User: An arginine sits on a helix of this target, among lysines and leucines, right where a nanobody's CDR3 loop lands. The target is a translation elongation factor IF5A C-terminal domain-containing protein from Rachicladosporium, possibly just one domain of it.

Target sequence: MADEAQPVDRKRELQLSTLKDDGTLVLLNPDGSTYDDLKLPDNDTGKRIKKLYDLGHIFNVVVQTDDNGKDEVVDVVGTS

Starting nanobody: QVQLVESGGGLVQAGDSLRLSCAASGRTYSNYADGWFRQALGKEREFVAVINSSDGSTYYTDSVKGRFTISRDNAKNTVYLQMNSLKPEDTAVYYCARANYLLLEYGYDEILYQYWGQGTQVTVSS

Predicted starting complex, target first:
Amino acid sequence: MADEAQPVDRKRELQLSTLKDDGTLVLLNPDGSTYDDLKLPDNDTGKRIKKLYDLGHIFNVVVQTDDNGKDEVVDVVGTS
Amino acid sequence: QVQLVESGGGLVQAGDSLRLSCAASGRTYSNYADGWFRQALGKEREFVAVINSSDGSTYYTDSVKGRFTISRDNAKNTVYLQMNSLKPEDTAVYYCARANYLLLEYGYDEILYQYWGQGTQVTVSS
């Protein structure tokens, strides 16, 4: 088994499917499965996500994985 | 990182025209929107116009419709605001702004813009 010896910040862009009332972000992986471990952040990025979602926009949430494997929401970008 | 630099402001007389430029540099996405906002002394910043990258759709605040035109030169990565029939009420600092996604008709909401220029002064005397 190869150890994950390279602590590299990794960013991935996941489409937001649903923003739940409790703040949970339901994100879509490329294979169509859902990833719902993250909450709407309490910052300007979170305000943008909330606003774009309420307007019915389709967009991607940028998720960054830190050196400890913890994911956080860091940005929004448009789909291509 | 996107950097925006406005230019073209100045002092003009009512009825004159002026063209503002906003040169963008840094990372570019295929889907984005560029907007113009303005802030008159003692007032809150207000939306002027937005242009969306993919279809070139544009939206304007009512007070500038028919007088102002937003446009874009993709080769120069520059957005313009052509301001015709200027009025003293148009006196303000004009800011360009960028969002790394399409805004379509919702470009009036400044929270959606991620990057801002430092502004250029436009003064319209009677």
């Amino acid at each position: 088994m190869a150890d994950e010896a390279q602590p590299v910040d990794r960013k991935r862009e996941l489409q937001l499917s649903t923003l739940k009332d409790d703040g949970t972000l339901v994100l879509l992986n490329p294979d169509g499965s859902t990833y719902d471990d993250l909450k709407l952040p309490d910052n300007d990025t979170g305000k943008r996500i909330k606003k774009l979602y309420d307007l019915g926009h389709i967009f991607n949430v940028v998720v960054q994985t830190d050196d400890n494997g913890k994911d956080e929401v860091v940005d929004v970008v448009g789909t291509s | 990182q996107v950097q925006l630099v406005e230019s073209g402001g100045g002092l003009v007389q009512a009825g004159d025209s002026l063209r503002l430029s906003c040169a963008a540099s840094g990372r570019t996405y295929s889907n984005y929107a560029d907007g113009w906002f303005r802030q008159a002394l003692g007032k809150e910043r207000e939306f002027v116009a937005v242009i969306n990258s993919s279809d070139g759709s544009t939206y304007y605040t009512d007070s500038v419709k028919g007088r102002f035109t937003i446009s874009r030169d993709n080769a120069k990565n520059t957005v313009y605001l052509q301001m015709n029939s200027l009025k003293p009420e148009d006196t303000a600092v004009y800011y360009c702004a960028r969002a790394n996604y399409l805004l379509l008709e919702y470009g009036y909401d400044e929270i959606l813009y991620q990057y801002w220029g430092q502004g250029t002064q436009v003064t319209v005397s009677s």

How do they meet?

Expert: That arginine is target R48, numbering each chain sequentially rather than by an antibody scheme. CDR3 lies against its helix, which includes K51, L52 and L55, and against the target strand from D75 to V77. CDR1 reaches V77 and the tail beyond. All structures here are computed, and every outcome comes from comparing predicted interfaces, with nothing measured.

User: Binder Y101 rests against target L52, V76 and V77. What does Y101K do?

Expert: The variant is a poorer predicted binder, with no reliable placement on the target. A charged, flexible lysine probably suits that hydrophobic patch less than a ring does.

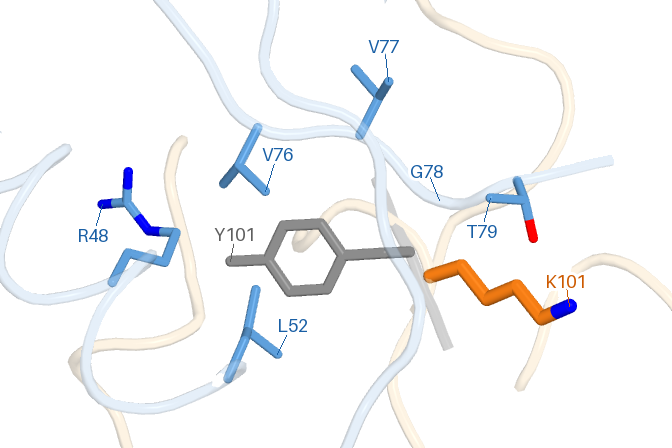
Y101K near target L52, V76 and V77, with the old side chain gray, the new one orange and target residues blue. Only one of the repeated predictions is pictured each time, with dashes for its possible hydrogen bonds; the text counts only contacts that most of the models share.

User: And Y106P+G107Y? Y106 lies against target L55 and H57, while G107 has no consistent partner.

Expert: Predicted binding is about the same, so the start remains the current lead. P106 keeps only L55, Y107 finds no steady partner, and binder I111 picks up target K51. The ring's contact with H57 seems dispensable.

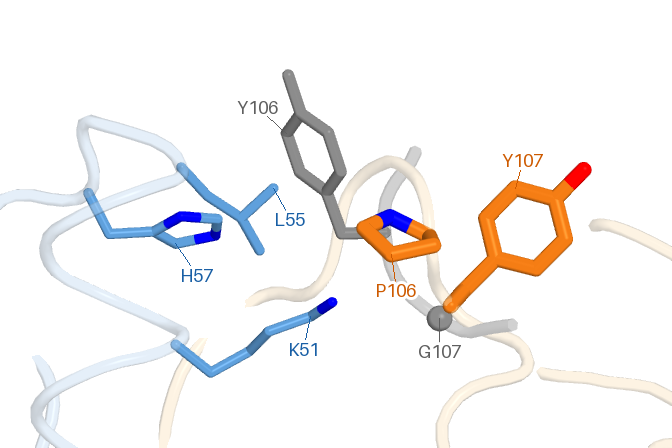
Y106P+G107Y with target K51, L55 and H57.

User: What about Y101W, a larger ring where tyrosine meets L52 and the two valines?

Expert: It gives a poorer predicted binder, without a dependable pose. Being aromatic is apparently not enough, and shape may matter too.

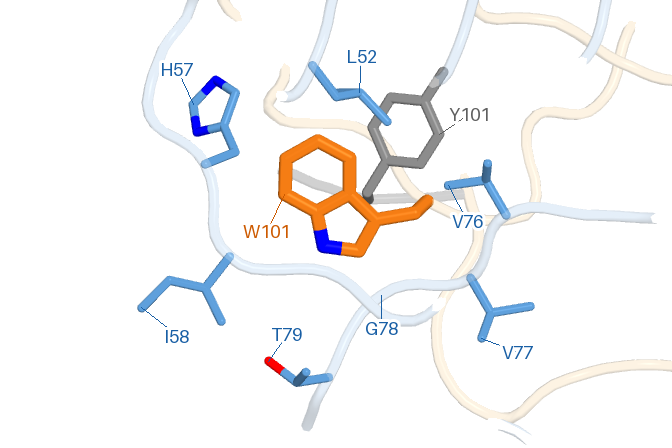
Y101W among target L52, H57, V76 and V77.

User: Next is N31L+Q114H. N31 hydrogen-bonds to the backbone of target T79. Q114 leans on R48 and hydrogen-bonds to D75 and the V76 backbone.

Expert: This is a better predicted binder and becomes the current lead. L31 settles against target S80, while H114 keeps both hydrogen bonds and leaves R48. The stiffer histidine may hold those bonds more steadily, but either change could be responsible.

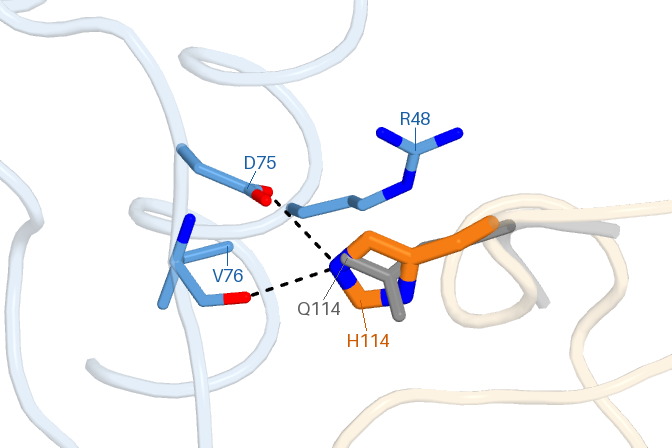
Q114H beside target R48, D75 and V76.

User: From there, L31N+D109W? L31 touches target S80, and D109 lies along K51, forming a salt bridge.

Expert: It is an equally good predicted binder, roughly, and the current lead stays. N31 only grazes T79 and S80. W109 lies against K51, and binder Y106 gains a hydrogen bond to the L55 backbone. A broad ring on the lysine's carbon chain may compensate for the lost charge pair.

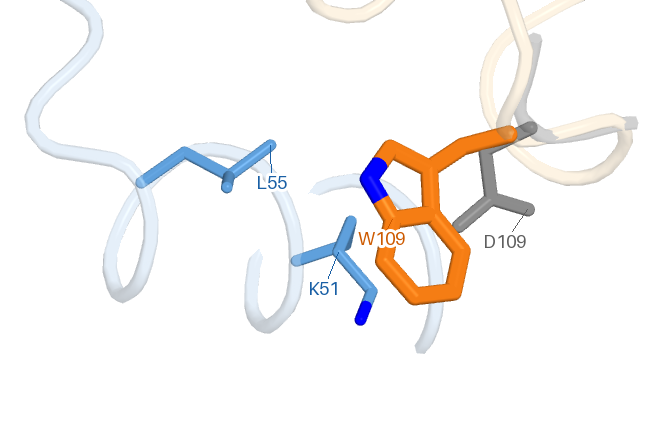
D109W with target K51 and L55.

User: Consider L102I+L112R. In the current lead L102 has no steady target contact, and L112 sits against K51 and L52.

Expert: The result is a far poorer predicted binder, with no trustworthy pose. Arginine beside the target's positive helix is the likelier culprit, though this step cannot separate the changes.

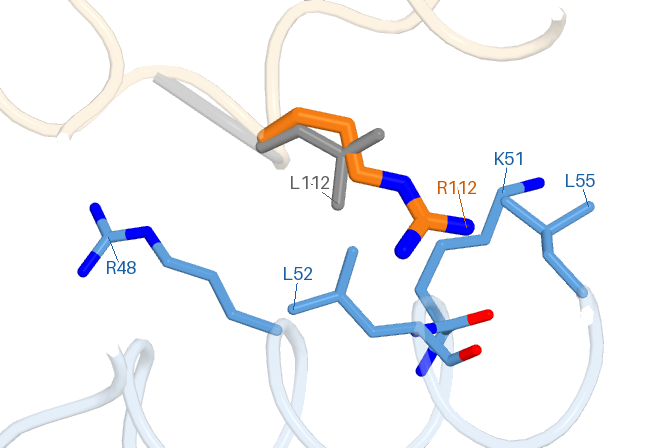
L112R, laid onto the earlier design's pose, with target R48, K51, L52 and L55.

User: How does L31M+D109S fare, again replacing the partners of target S80 and K51?

Expert: That pair makes a poorer predicted binder. M31 scarcely reaches T79, and S109 hardly meets K51. Serine offers neither aspartate's charge nor tryptophan's surface, which could explain the decline, although methionine may contribute.

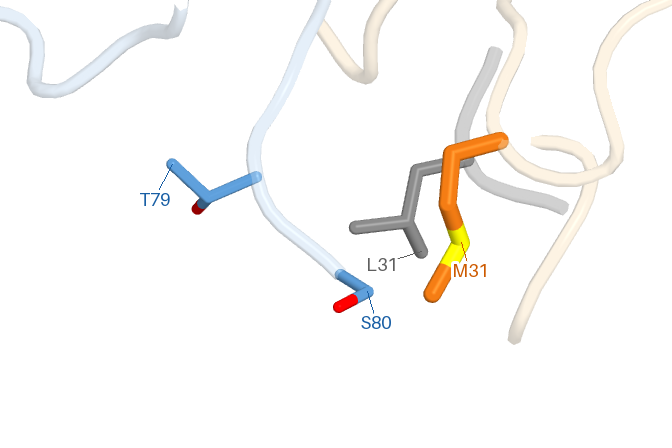
L31M near target T79 and S80.

User: Then Y101F+L102F? Y101 covers target L52, V76 and V77, and L102 has no regular partner.

Expert: A far poorer predicted binder results, and its placement is uncertain. The tyrosine hydroxyl may matter, or the added ring at 102 may disturb the loop. The known contacts don't decide between them.

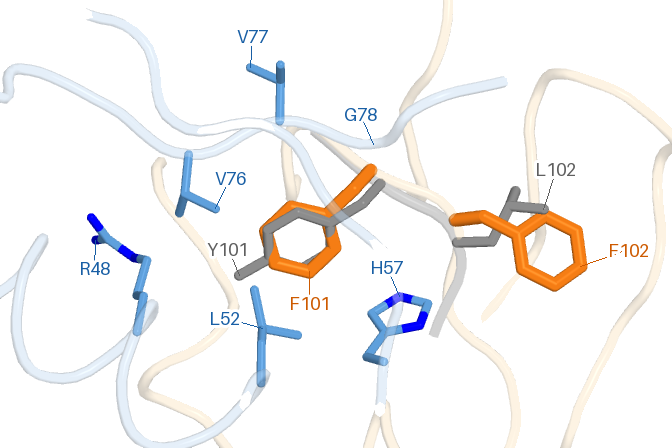
Y101F+L102F around target L52, H57, V76 and V77.

User: In CDR1, Y29 rests on target V77. What happens with Y29R?

Expert: It is a better predicted binder, carried forward as the current lead. R29 still lies on V77, and adds a salt bridge to target E13 and a hydrogen bond to the G78 backbone. Its long stem probably preserves the packing while its charged tip reaches new partners.

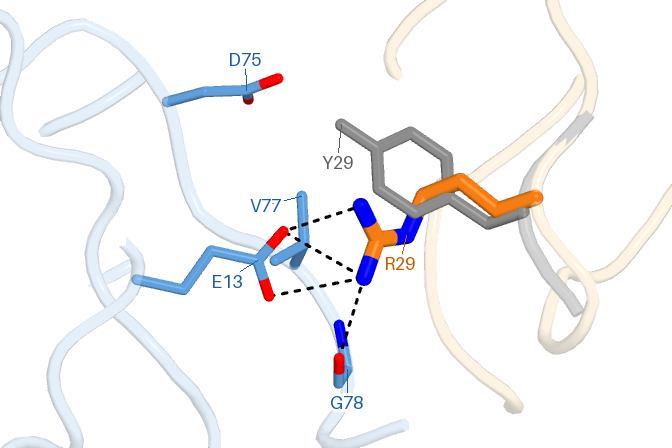
Y29R with target E13, D75, V77 and G78.

User: What of Y101D+Y106L? The first tyrosine contacts target L52, V76 and V77, the second L55 and H57.

Expert: Together they yield a far poorer predicted binder that has no convincing pose. Putting a carboxylate on the hydrophobic patch is probably costly, though the leucine's share is unknown.

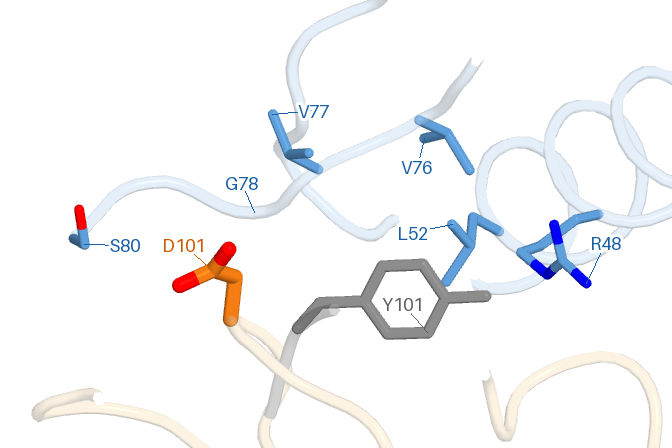
Y101D near target R48, L52, V76 and V77.

User: And L31N+Y101S, replacing the leucine on target S80 and the tyrosine on that same patch?

Expert: This one is a far poorer predicted binder and cannot be placed reliably. L31N was tolerated alongside D109W, so suspicion falls on serine, likely too small to cover the patch.

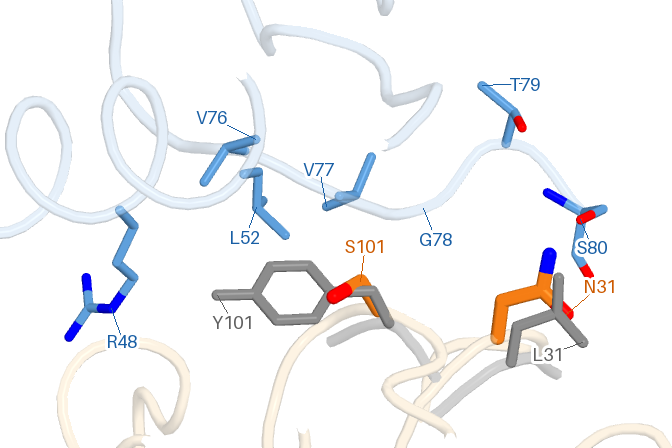
Y101S+L31N with target L52, V76, V77, T79 and S80.

User: Y101T+D109I replaces that tyrosine on L52 and the valines, plus the aspartate paired with target K51. What follows?

Expert: The variant is a far poorer predicted binder. T101 only brushes L52, H57 and G78, while I109 lies against K51 without a salt bridge. Binder Y106 loses H57, and binder Y113 loses its backbone hydrogen bond to R48. An underfilled patch may loosen the whole loop, though both changes could contribute.

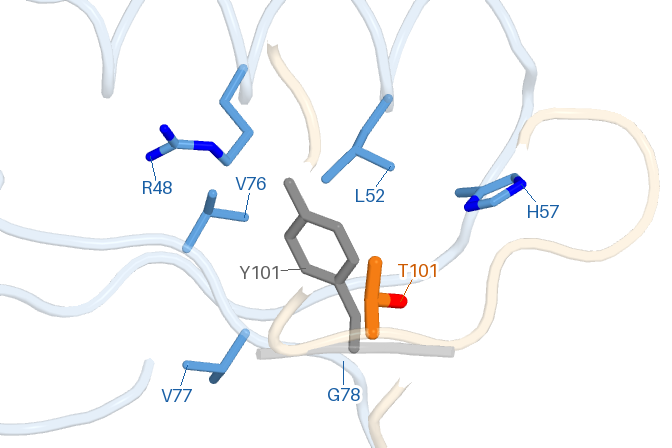
Y101T among target L52, H57, V76, V77 and G78.

User: Now N100D+Y113L. N100 touches target V77 and bonds backbone to backbone with G78. Y113 uses its backbone to hydrogen-bond to R48.

Expert: It is neither a better nor a poorer predicted binder, so the current lead holds. All those contacts survive, although D100 sits near the like charge of target D75. Main-chain bonds can persist with different side chains, which may explain the tolerance.

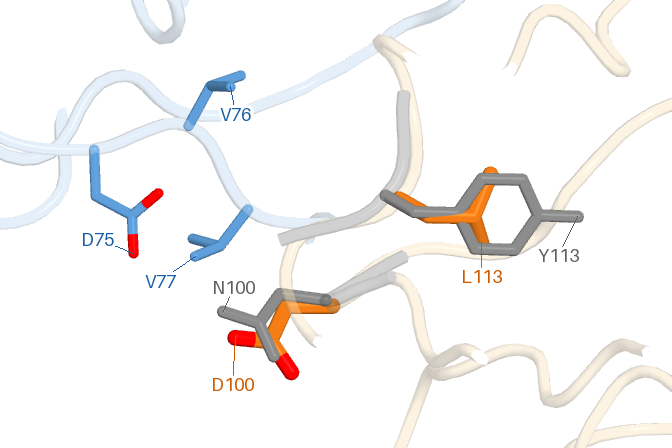
N100D+Y113L, shown with target D75, V76 and V77.

User: What about Y101K+Y106H, changing the ring on target L52, V76 and V77 and the ring on L55 and H57?

Expert: They make a far poorer predicted binder with no settled pose. Lysine alone was already unfavorable at 101 in the starting design, and histidine evidently doesn't rescue it.

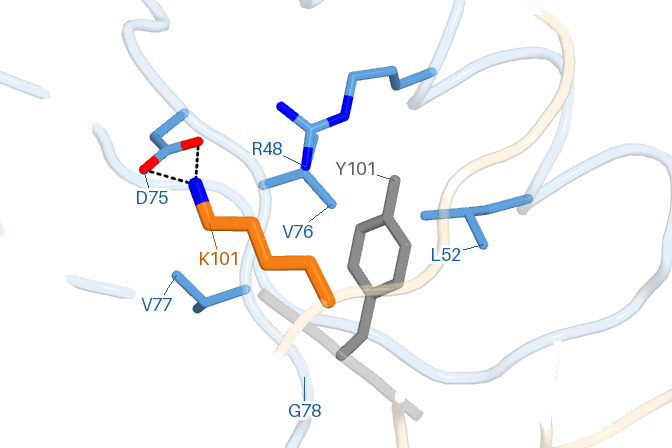
Y101K near target R48, L52, V76 and V77.

User: Y113 contacts target R48 through its backbone. How does Y113K do?

Expert: It is a far poorer predicted binder, lacking any reliable pose. Since leucine was tolerated here alongside N100D, losing the ring seems less important than adding positive charge near target K47, R48 and K51.

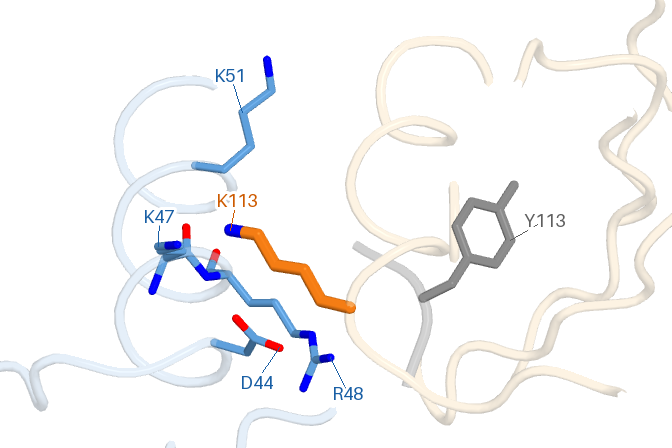
Y113K, laid onto the earlier design's pose, with target D44, K47, R48 and K51.

User: And L112R alone? The leucine now nestles against target R48, K51 and L52.

Expert: By itself it makes a far poorer predicted binder, again with no dependable placement, so the earlier decline need not involve L102I. Arginine probably spoils a hydrophobic contact while bringing its charge between two positive residues.

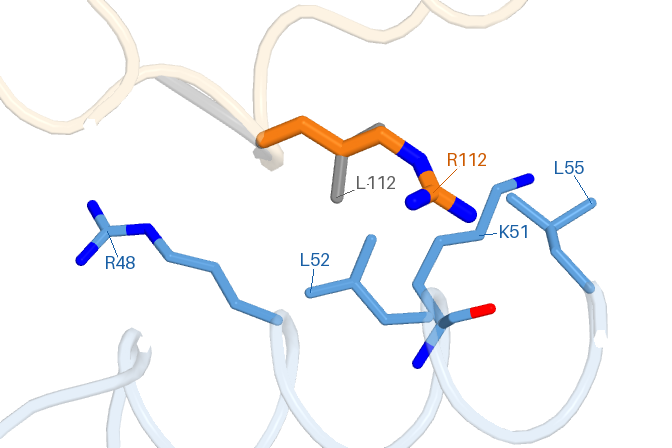
L112R, laid onto the earlier design's pose, beside target R48, K51, L52 and L55.

User: Take Y106P+H114Q. Y106 rests on target L55 and H57, and H114 hydrogen-bonds to D75 and the V76 backbone.

Expert: The combination is a poorer predicted binder. P106 has no steady contact, while Q114 keeps both bonds and touches R48. Binder Y101, L104 and E105 gain contacts with R48, H57 and L55 respectively, but R29 loses its G78 bond and N100 slips off V77. Proline was tolerated earlier with G107Y, which hints that histidine is preferable at 114, without isolating it.

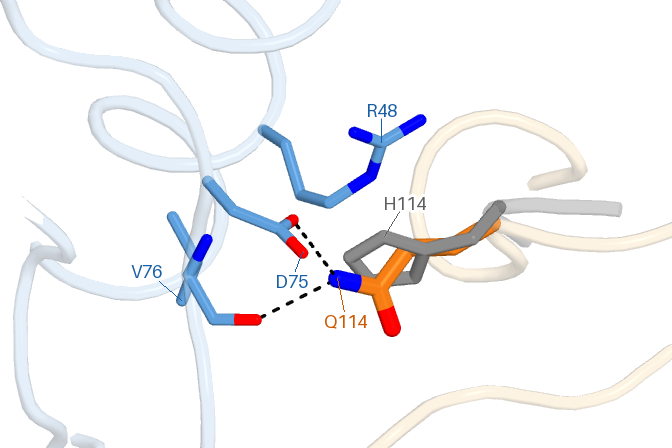
H114Q with target R48, D75 and V76.

User: What does Y106G+Y108E do? Y106 lies on target L55 and H57, and Y108 only skims K51.

Expert: It produces a better predicted binder and takes over as the current lead. G106 hardly touches L55 and E108 has no steady partner, but binder E105 now rests on L55. The contacts don't clearly explain the gain. Glycine may let the loop relax, or glutamate may suit the nearby positive helix.

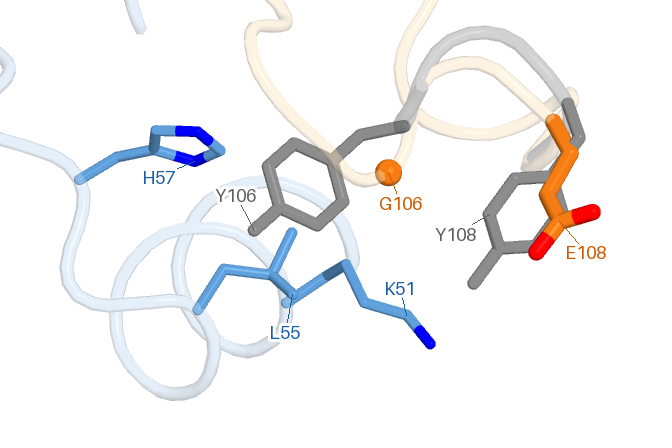
Y106G+Y108E near target K51, L55 and H57.

User: And H114R, where histidine bonds to target D75 and the V76 backbone?

Expert: It is a comparable predicted binder, and the current lead is kept. R114 touches R48 and D75 and forms a salt bridge with D75. However, it sits near R48's like charge, its V76 bond is gone, and binder Y113 loses its bond to R48. Gains and losses plausibly cancel.

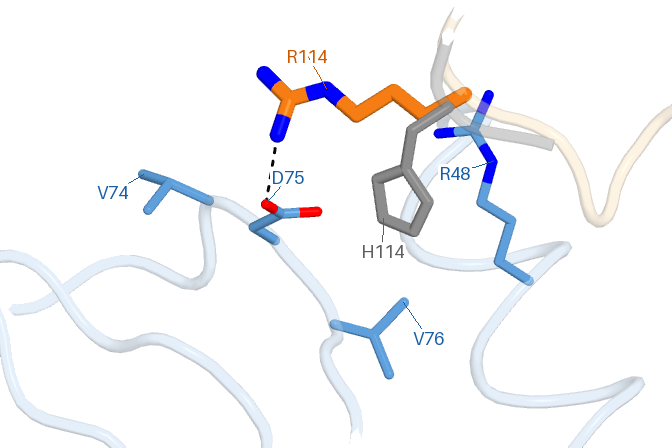
H114R among target R48, V74, D75 and V76.

User: Which design comes out best overall?

Expert: The one carrying Y29R+N31L+Y106G+Y108E+Q114H. It is a far better predicted binder than the start, with a confidently modelled interface.

Final sequence: QVQLVESGGGLVQAGDSLRLSCAASGRTRSLYADGWFRQALGKEREFVAVINSSDGSTYYTDSVKGRFTISRDNAKNTVYLQMNSLKPEDTAVYYCARANYLLLEGGEDEILYHYWGQGTQVTVSS

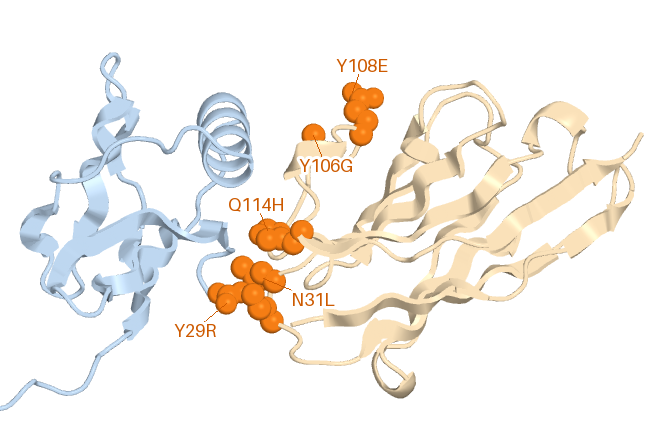
The whole final complex, with the target pale blue, the binder pale orange and side chains that differ from the start as orange spheres.

User: So what does this target want from a binder?

Expert: The predictions favor a hydrophobic center with polar contacts around it. Binder Y101 covers target L52, V76 and V77, and every variant replacing it is a poorer predicted binder, although only lysine and tryptophan appear as lone changes. Leucine suits 112, against R48, K51 and L52. Beside it, I111 rests on D44 and K47, and the backbones of 111 and 113 hydrogen-bond to R48.

Along the target strand, they favor arginine at binder 29 to reach E13 and G78, a backbone bond from 100 to G78, and a partner for D75 at 114, either histidine or arginine. At 109, aspartate or possibly a broad ring suits target K51. Glycine at 106 with glutamate at 108 is favored as a pair, with binder E105 lying on L55, while the case for leucine at 31 is uncertain.

They disfavor smaller, charged or bulkier replacements for Y101, and positive side chains at 112 or 113, next to the target's already positive helix.